# A nanobody against CutA, mutation by mutation

The target is the divalent-cation tolerance protein CutA from Hyphomicrobiales: MELMQDESPDRLVCVQVTYADAKLARAVAKEIVEKRLAACVHQVRISSTYVWEGKVEEEAEHLLTAKTTMLRARDLETFIRANHPYDEPEFLVLPADAASEGYAKWVRESVA

The starting nanobody (VHH) is: EVQLVESGGGLVQAGGSLRLSCVASGINISKSSMAWYRQPPGNERDWVATILRITTLYADSVKGRFTVSRDNAKNTLYLQMNSLEPEDTATYYCWDFQRKIWGQGTLVTVSS

Backbone model:
Amino acid sequence: MELMQDESPDRLVCVQVTYADAKLARAVAKEIVEKRLAACVHQVRISSTYVWEGKVEEEAEHLLTAKTTMLRARDLETFIRANHPYDEPEFLVLPADAASEGYAKWVRESVA
Amino acid sequence: EVQLVESGGGLVQAGGSLRLSCVASGINISKSSMAWYRQPPGNERDWVATILRITTLYADSVKGRFTVSRDNAKNTLYLQMNSLEPEDTATYYCWDFQRKIWGQGTLVTVSS
Repeated sequence: MELMQDESPDRLVCVQVTYADAKLARAVAKEIVEKRLAACVHQVRISSTYVWEGKVEEEAEHLLTAKTTMLRARDLETFIRANHPYDEPEFLVLPADAASEGYAKWVRESVA
Repeated sequence: EVQLVESGGGLVQAGGSLRLSCVASGINISKSSMAWYRQPPGNERDWVATILRITTLYADSVKGRFTVSRDNAKNTLYLQMNSLEPEDTATYYCWDFQRKIWGQGTLVTVSS
């Protein structure tokens, strides 16, 4: 197990972003991996609840969770902001406290 | 008022080509994220392609055969469809992500 330091550029992170359409989300996930912006992208159908214009709304969406490094997350943000249908898409970076050594190596090599 | 009007559909032999048009009014297409969807007979609408600010994304089933483009002077979105197959038979719709509106659709029938 590798314990990860804050702000290290090679620290593993999960990046979360949402899309309204399942097949569009899958196409984006393929682009992310093909461009080596992440080693792996998970896709999950979610139900989102939020307030919009004074009313509670509920919407089905598709969550992508990308496994990458802190440094590559900056490139991924640039890609998503340029390639998302919404002007202000969800984009969260969730740093890992630790990862298994083999997995961390694989992620770093996949996005090198 | 925002409107999207599709045209260019028709009957075509397998292997043939068609170009669909989506004329927009009430929005500036050059600043919009837009998509083409299709609804095969008896099925749900299915994502075909999305044109974003910098890039275009395609469903696997149409990649390499279909191309999305826009003509900002005519405020028109295009779908060039080549190497058509009977499975491409559907009503084709354009979609605007920000305004969440559909056009009326244009029917494409591909005969074997």

The site combines a helical face of the target, including K23, L24, A27 and K30, with nearby A82 and loop residues D21 and N83 to P85. The binder's framework meets the helical face and D21 through Y37, W47 and the salt-bridging D46 and D60, while its CDRs gather around target L24 and A82 to P85. Numbering runs sequentially along each chain, not by an antibody scheme.

All structures and binding changes here are computed predictions, not observations. Each mutant is built from, and compared with, the parent sequence, meaning the best binder so far.

## CDR2 and the target's N83 to P85 loop

In CDR2, binder L52 rests on target N83 and P85, and L57 on target L24. Should I worry that L52F with L57I might wreck binding?

No, predicted binding improves greatly, and this becomes the parent sequence. F52 adds target H84 to its contacts, I57 adds N83, and binder T55 now hydrogen-bonds to target N83 and the A82 backbone. A broad aromatic ring may cover the loop better than leucine, though the two mutations share the credit.

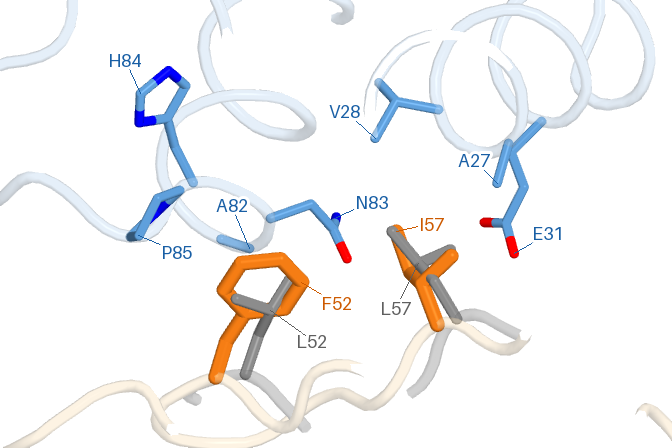
L52F and L57I are shown near target V28, E31 and N83 to P85, with old side chains gray, new ones orange and target residues blue. The close-ups each come from a single predicted structure, whose polar contacts are dashed; some don't hold up in repeat predictions, and the text doesn't count them.

Binder T50 lies against target L24, F52 covers N83 to P85, and CDR3's F97 meets P85, while K100 only grazes target E59. Do T50S, F52Y, F97W and K100E bring a gain in affinity?

No, predicted affinity falls sharply. Y52 keeps the loop contacts and W97 adds target L24, but S50 hardly reaches L24 and E100 makes no lasting contact. Losing threonine's methyl group or adding tyrosine's hydroxyl could be costly, but no mutation is isolated.

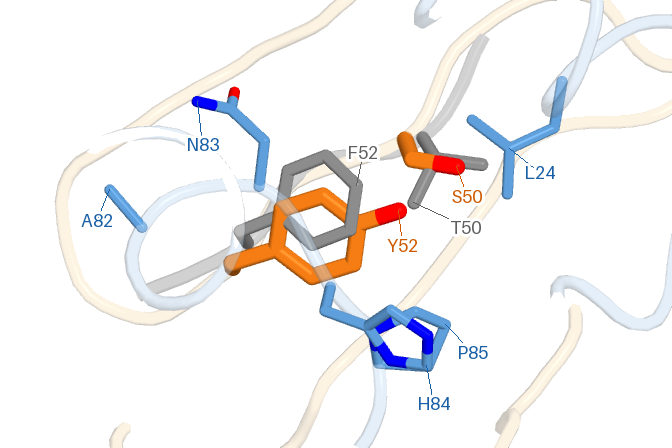
F52Y and T50S appear with target L24 and A82 to P85.

## CDR1, CDR3 and the edges of the site

In CDR1, binder N28 is clear of the target and S33 touches target P85. Is the N28L, S33N mutant an improvement or a regression?

A regression, by prediction. N33 gains hydrogen bonds to the backbone of target H84 and P85, and L28 stays out of contact. The contacts do not explain the loss; a leucine left facing solvent is one possibility.

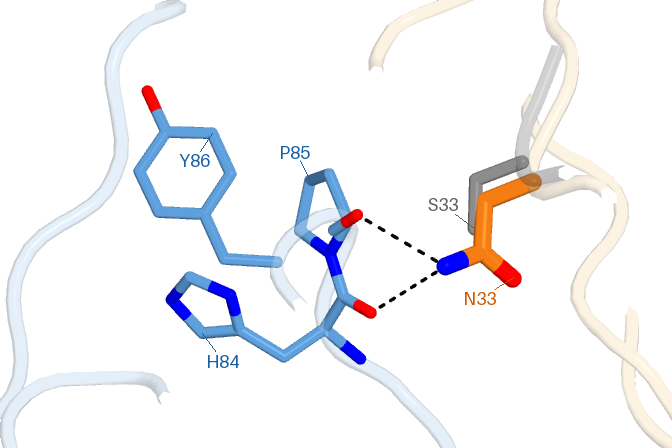
S33N is shown beside target H84, P85 and Y86.

Binder R53 skims target D87, T55 hydrogen-bonds to target A82 and N83, and M34 and R99 have no regular partner on the target. Do M34L, R53I, T55S and R99N improve on the parent sequence?

No, the model makes this a step backward. S55 keeps the hydrogen bonds, while I53, L34 and N99 are out of contact. Removing two arginines might weaken attraction to acidic target residues such as D87, but the cause is uncertain.

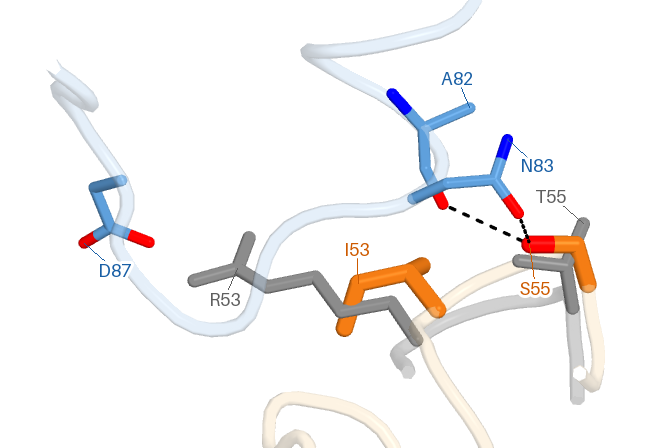
T55S and R53I are drawn with target A82, N83 and D87.

Binder S33 and F97 both lean on target P85, while I29 and Q98 sit off the interface. Could I29V, S33N, F97Y and Q98K spoil binding?

No, they are predicted to enhance it, and all four are carried forward. Y97 stays on P85, V29 and K98 remain out of contact, and N33 again bonds to the target's H84 and P85 backbone. An amide suits exposed backbone, but S33N also appeared in a losing mutant, so its companions evidently matter.

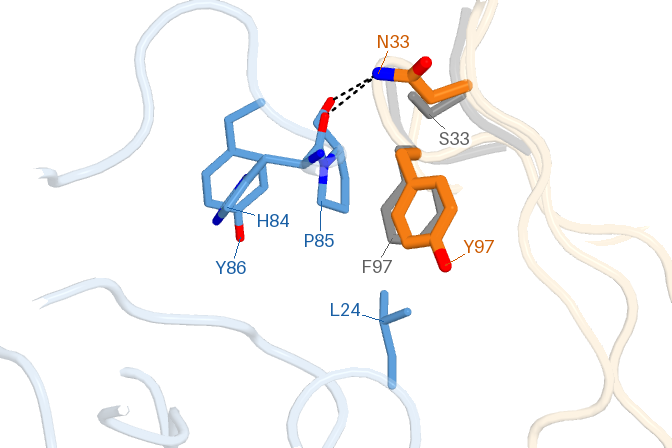
S33N and F97Y appear near target L24, H84, P85 and Y86.

## Between target L24 and P85

Binder N33 holds the backbone of target H84 and P85, and I57 fits against target L24 and N83. Is N33S with I57R a gain-of-affinity change?

No, it greatly reduces predicted affinity. S33 loses the H84 bond. R57 still touches L24, forms a salt bridge with target E31 and hydrogen-bonds to N83. These polar gains may not repay the lost bond or the cost of placing a charge beside leucine.

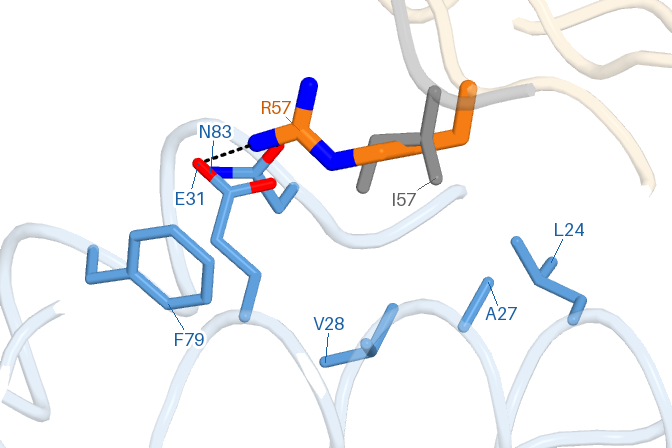
I57R is shown among target L24, A27, V28, E31, F79 and N83.

Binder N33 bonds to the target's H84 and P85 backbone, T55 bonds to A82 and N83, Y97 rests on P85, and K100 is free. Do N33I, T55S, Y97Q and K100L make an improvement or a regression?

A large predicted regression. S55 keeps its bonds and L100 stays free. I33 and Q97 still touch target P85, but isoleucine's side chain cannot hydrogen-bond and glutamine offers proline no aromatic face. Either change could contribute.

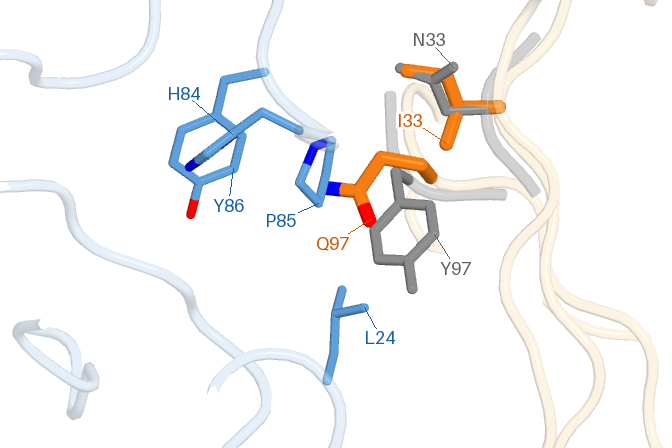
N33I and Y97Q are drawn with target L24 and H84 to Y86.

Binder F52 spans target N83 to P85, and I57 touches target L24 and N83. Does F52H with I57H bind better than the parent sequence?

No, it is predicted to be far worse. H52 meets the same residues, and H57 adds target V28 and a hydrogen bond to E31. However, binder W47 loses target A27, and D46 no longer nestles against K23. Polar rings may suit these positions poorly and shift the framework.

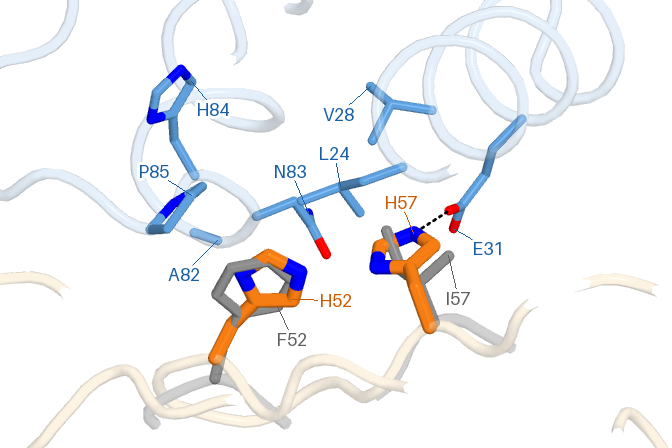
I57H and F52H appear with target L24, V28, E31 and A82 to P85.

## Binder positions 50 and 52

Binder T50 now just brushes target L24, while F52 covers target N83 to P85. Should I be worried about T50S with F52Y?

Yes, binding is predicted to worsen greatly. Both positions keep their partners, and binder R53 even gains a salt bridge with target D87, so the contacts offer no explanation. This pair is enough for a large loss without F97W and K100E, though which member is responsible remains open.

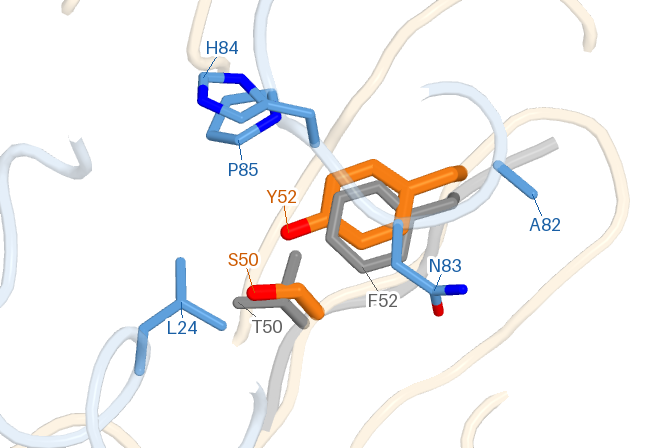
F52Y and T50S are shown beside target L24 and A82 to P85.

Binder F52 and Y97 both set aromatic rings against target P85, with F52 also on N83 and H84. Do F52I and Y97G raise affinity?

No, predicted affinity drops steeply, and the model cannot place the binder reliably. No new contacts can be read. Proline often favors aromatic neighbors, so removing both rings plausibly undermines the site.

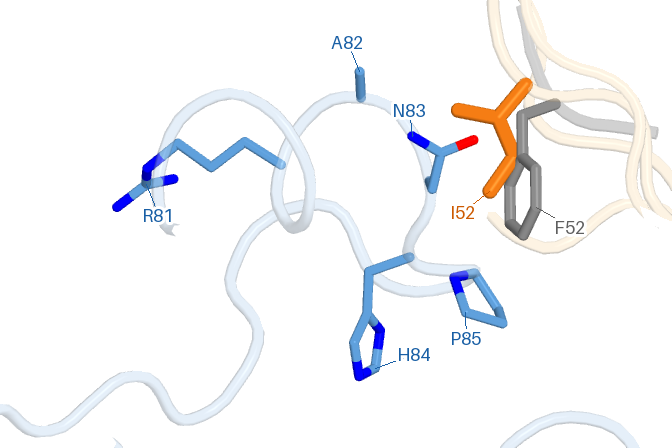
F52I is drawn with target R81 to P85.

Binder T50 grazes target L24, F52 and Y97 flank target P85, and K100 is unengaged. Is the T50N, F52A, Y97L, K100I mutant an improvement or a regression?

A severe predicted regression, again without a dependable binding pose. The loss of the same two rings is a likely factor, although the other mutations may contribute.

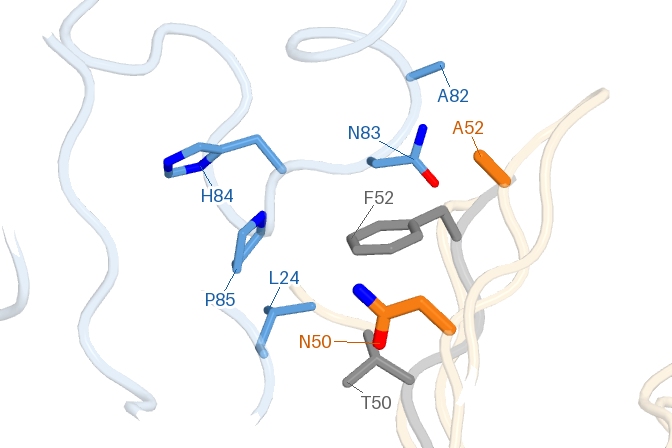
F52A and T50N appear near target L24 and A82 to P85.

## CDR2 along the helical face

Binder I54 is out of contact, T55 hydrogen-bonds to target A82 and N83, and I57 touches target L24 and N83. Do I54D, T55S and I57L improve on the parent sequence?

Yes, this is a predicted improvement, and all three are kept. S55 retains only the N83 bond, while the restored L57 lies along target L24, V28 and E31. D54 makes no lasting contact. Leucine may fit the helix better, and aspartate may suit an exposed position, but neither effect is isolated.

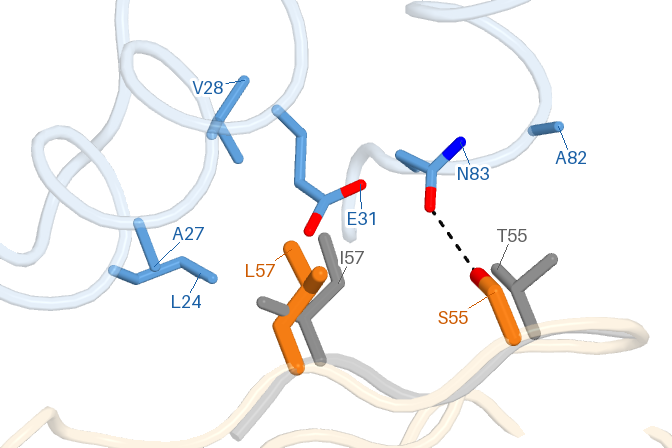
I57L and T55S are shown with target L24, A27, V28, E31, A82 and N83.

Binder T50 is at the fringe of target L24, and S55 bonds to target N83. Might T50Y with S55R wreck binding?

Yes, predicted binding is far worse, and no trustworthy pose emerges. Both replacements are much larger, so crowding is a reasonable guess.

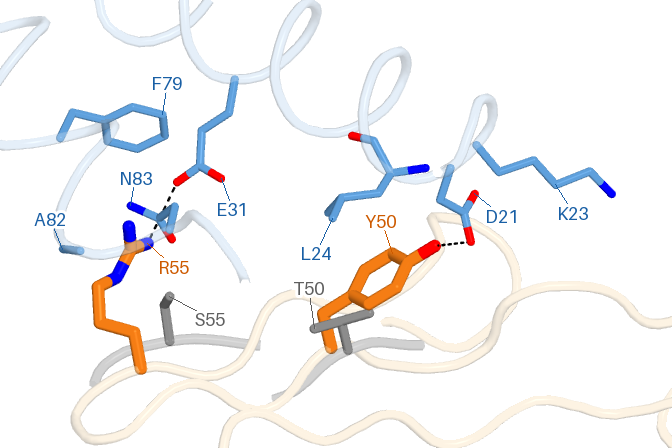
S55R and T50Y are drawn with target D21, K23, L24, E31, F79, A82 and N83.

Binder F52 covers target N83 to P85, Y58 skims target A27, and Y97 rests on P85. Do F52Y, Y58F and Y97F increase affinity?

No, they lower predicted affinity sharply. F58 still skims A27 and F97 adds target L24, but Y52 trades its loop contacts for A82, and binder D60 loses a salt bridge to target R26. Tyrosine at 52 has now fared badly without T50S too, suggesting its hydroxyl is unwelcome.

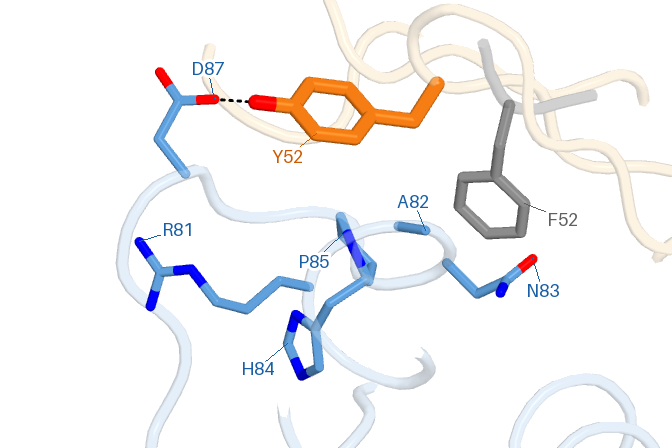
F52Y appears beside target R81 to P85 and D87.

Binder T50 brushes target L24, F52 covers N83 to P85, S55 bonds to N83, and L57 lines L24, V28 and E31. Are T50S, F52L, S55P and L57Y together an improvement or a regression?

A large regression in the model. S50 changes little, L52 loses target H84, and P55 touches N83 without bonding. Y57 adds target A27 and N83 and hydrogen-bonds to E31 and N83, while binder W47 loses A27. The bulky ring may gain its contacts at the framework's expense.

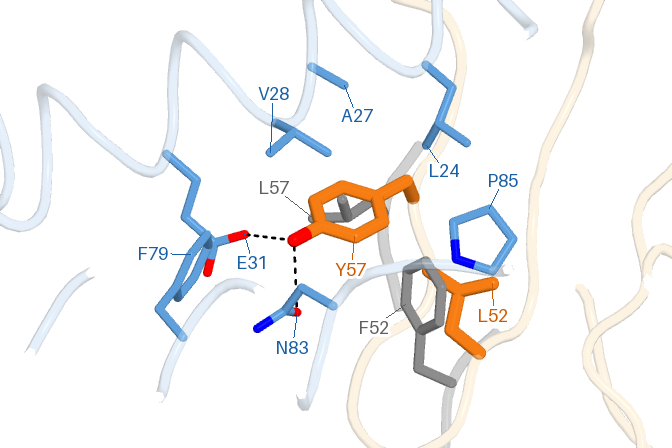
L57Y and F52L are shown with target L24, A27, V28, E31, F79, N83 and P85.

## Across the loop and the helix

Binder N33 bonds to the target's H84 and P85 backbone, T50 grazes L24, and L57 lies on the helix. Do N33H, T50I and L57V improve on the parent sequence?

No, they are a big predicted step backward, with the binder's placement left uncertain. Histidine may not reproduce asparagine's bonds, and valine may be too short for the helix, but there are no contacts to confirm either idea.

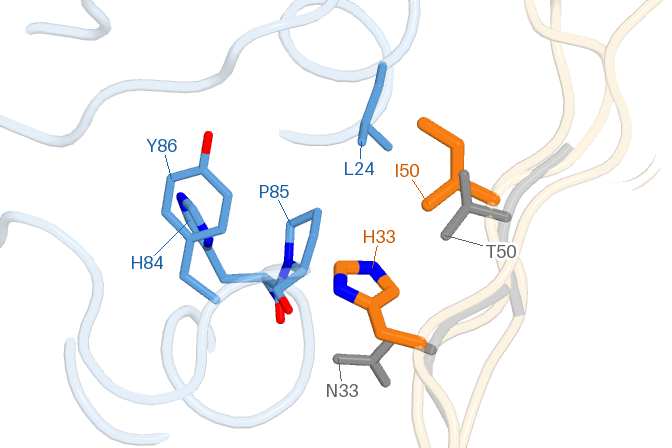
N33H and T50I, laid onto the parent sequence's pose, appear with target L24 and H84 to Y86.

Binder N33, F52 and Y97 surround target P85, with N33 and F52 also engaging H84 and F52 touching N83. Should N33S, F52V and Y97M worry me?

Yes, binding is expected to suffer badly. M97 stays on P85, but S33 loses its H84 bond and V52 loses P85. Binder S55 also lets go of target N83, and L57 of V28. A new salt bridge from binder K98 to target D87 apparently cannot offset a looser grip on the loop.

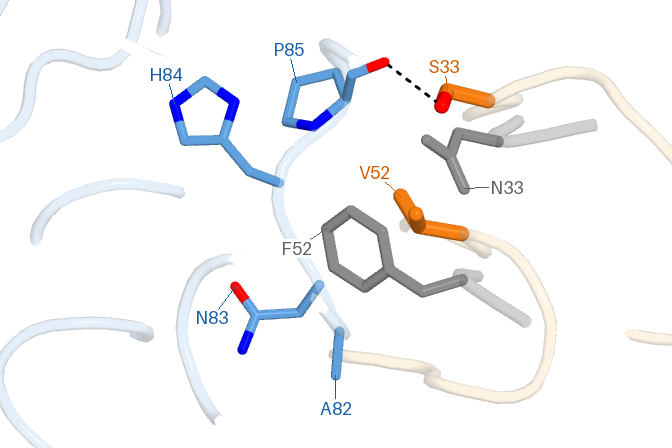
F52V and N33S are drawn with target A82 to P85.

Binder N33 bonds to the target loop's backbone, F52 covers that loop, and L57 touches target L24, V28 and E31. Do N33D, F52S and L57F give a gain in affinity?

No, predicted affinity is much lower. F57 spreads onto target A27, F79 and N83, but S52 keeps only N83, now with a hydrogen bond. D33 loses the backbone bonds, perhaps because aspartate cannot donate to carbonyl oxygens. The wider helix contact does not appear to compensate.

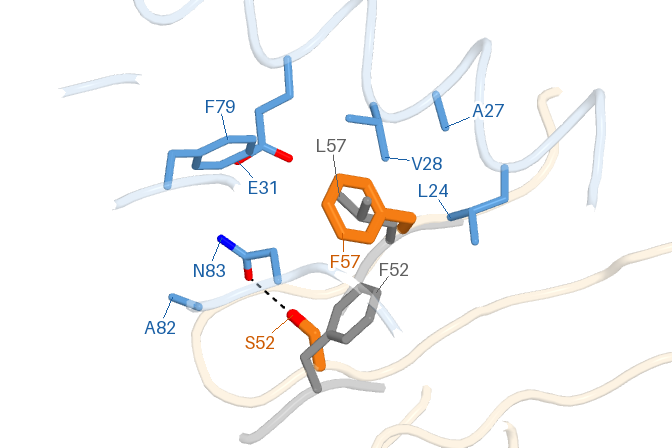
L57F and F52S are shown among target L24, A27, V28, E31, F79, A82 and N83.

Binder T50 and Y58 lightly touch target L24 and A27 respectively, F52 covers the loop, and L57 lines the helix. Is the T50V, F52Y, L57V, Y58H mutant an improvement or a regression?

A large predicted regression, with no credible pose to inspect. Y52 and V57 have each appeared in other losing mutants, which makes them suspects without settling the cause.

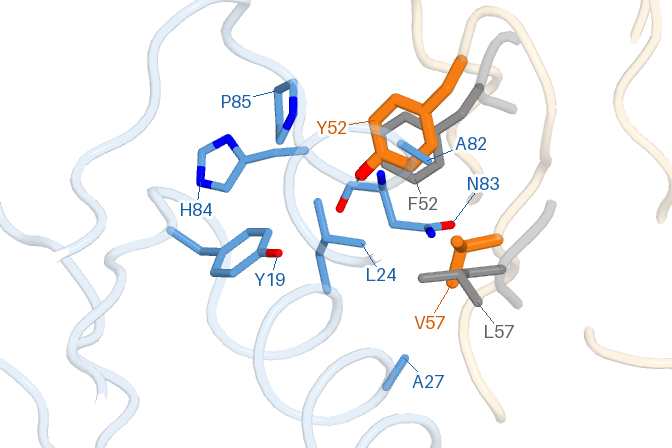
F52Y and L57V appear with target Y19, L24, A27 and A82 to P85.

## What this target wants from a binder

The best design overall is: EVQLVESGGGLVQAGGSLRLSCVASGINVSKSNMAWYRQPPGNERDWVATIFRDSTLYADSVKGRFTVSRDNAKNTLYLQMNSLEPEDTATYYCWDYKRKIWGQGTLVTVSS

It carries I29V, S33N, L52F, I54D, T55S, F97Y and Q98K, with position 57 back at leucine. Its interface is modelled with confidence, and its predicted binding is far better than at the start.

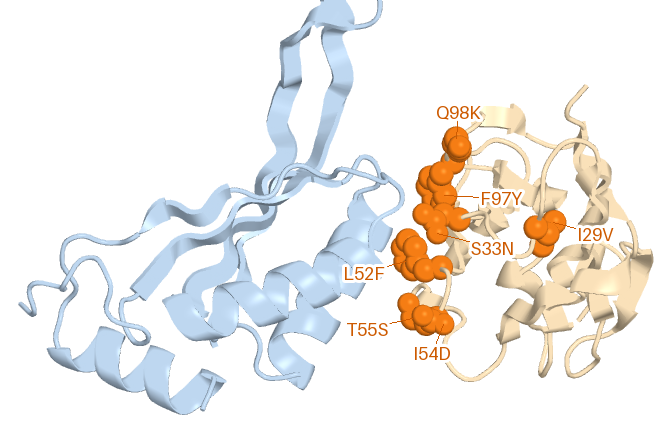
The final complex shows the target in pale blue and the binder in pale orange, with side chains that differ from the start as orange spheres.

The predictions favor surrounding target P85 with phenylalanine at binder position 52, an aromatic ring such as tyrosine at 97, and asparagine at 33 to bond with the loop's backbone. They favor a small hydroxyl side chain at 55 for target N83, and leucine or isoleucine at 57 against target L24. The framework contacts, never mutated here, complete the interface: binder Y37 meets target D21, W47 covers D21, K23, L24 and A27, D46 pairs with K23, and D60 with R26 and K30.

They disfavor replacing binder F52, even with tyrosine, replacing T50 despite its light contact, removing the ring at 97, and putting charged, aromatic or shorter side chains at 57. Every mutant combines mutations, so these preferences are inferences. Extra contacts alone are a poor guide, since several mutants gain hydrogen bonds or salt bridges and still lose predicted affinity.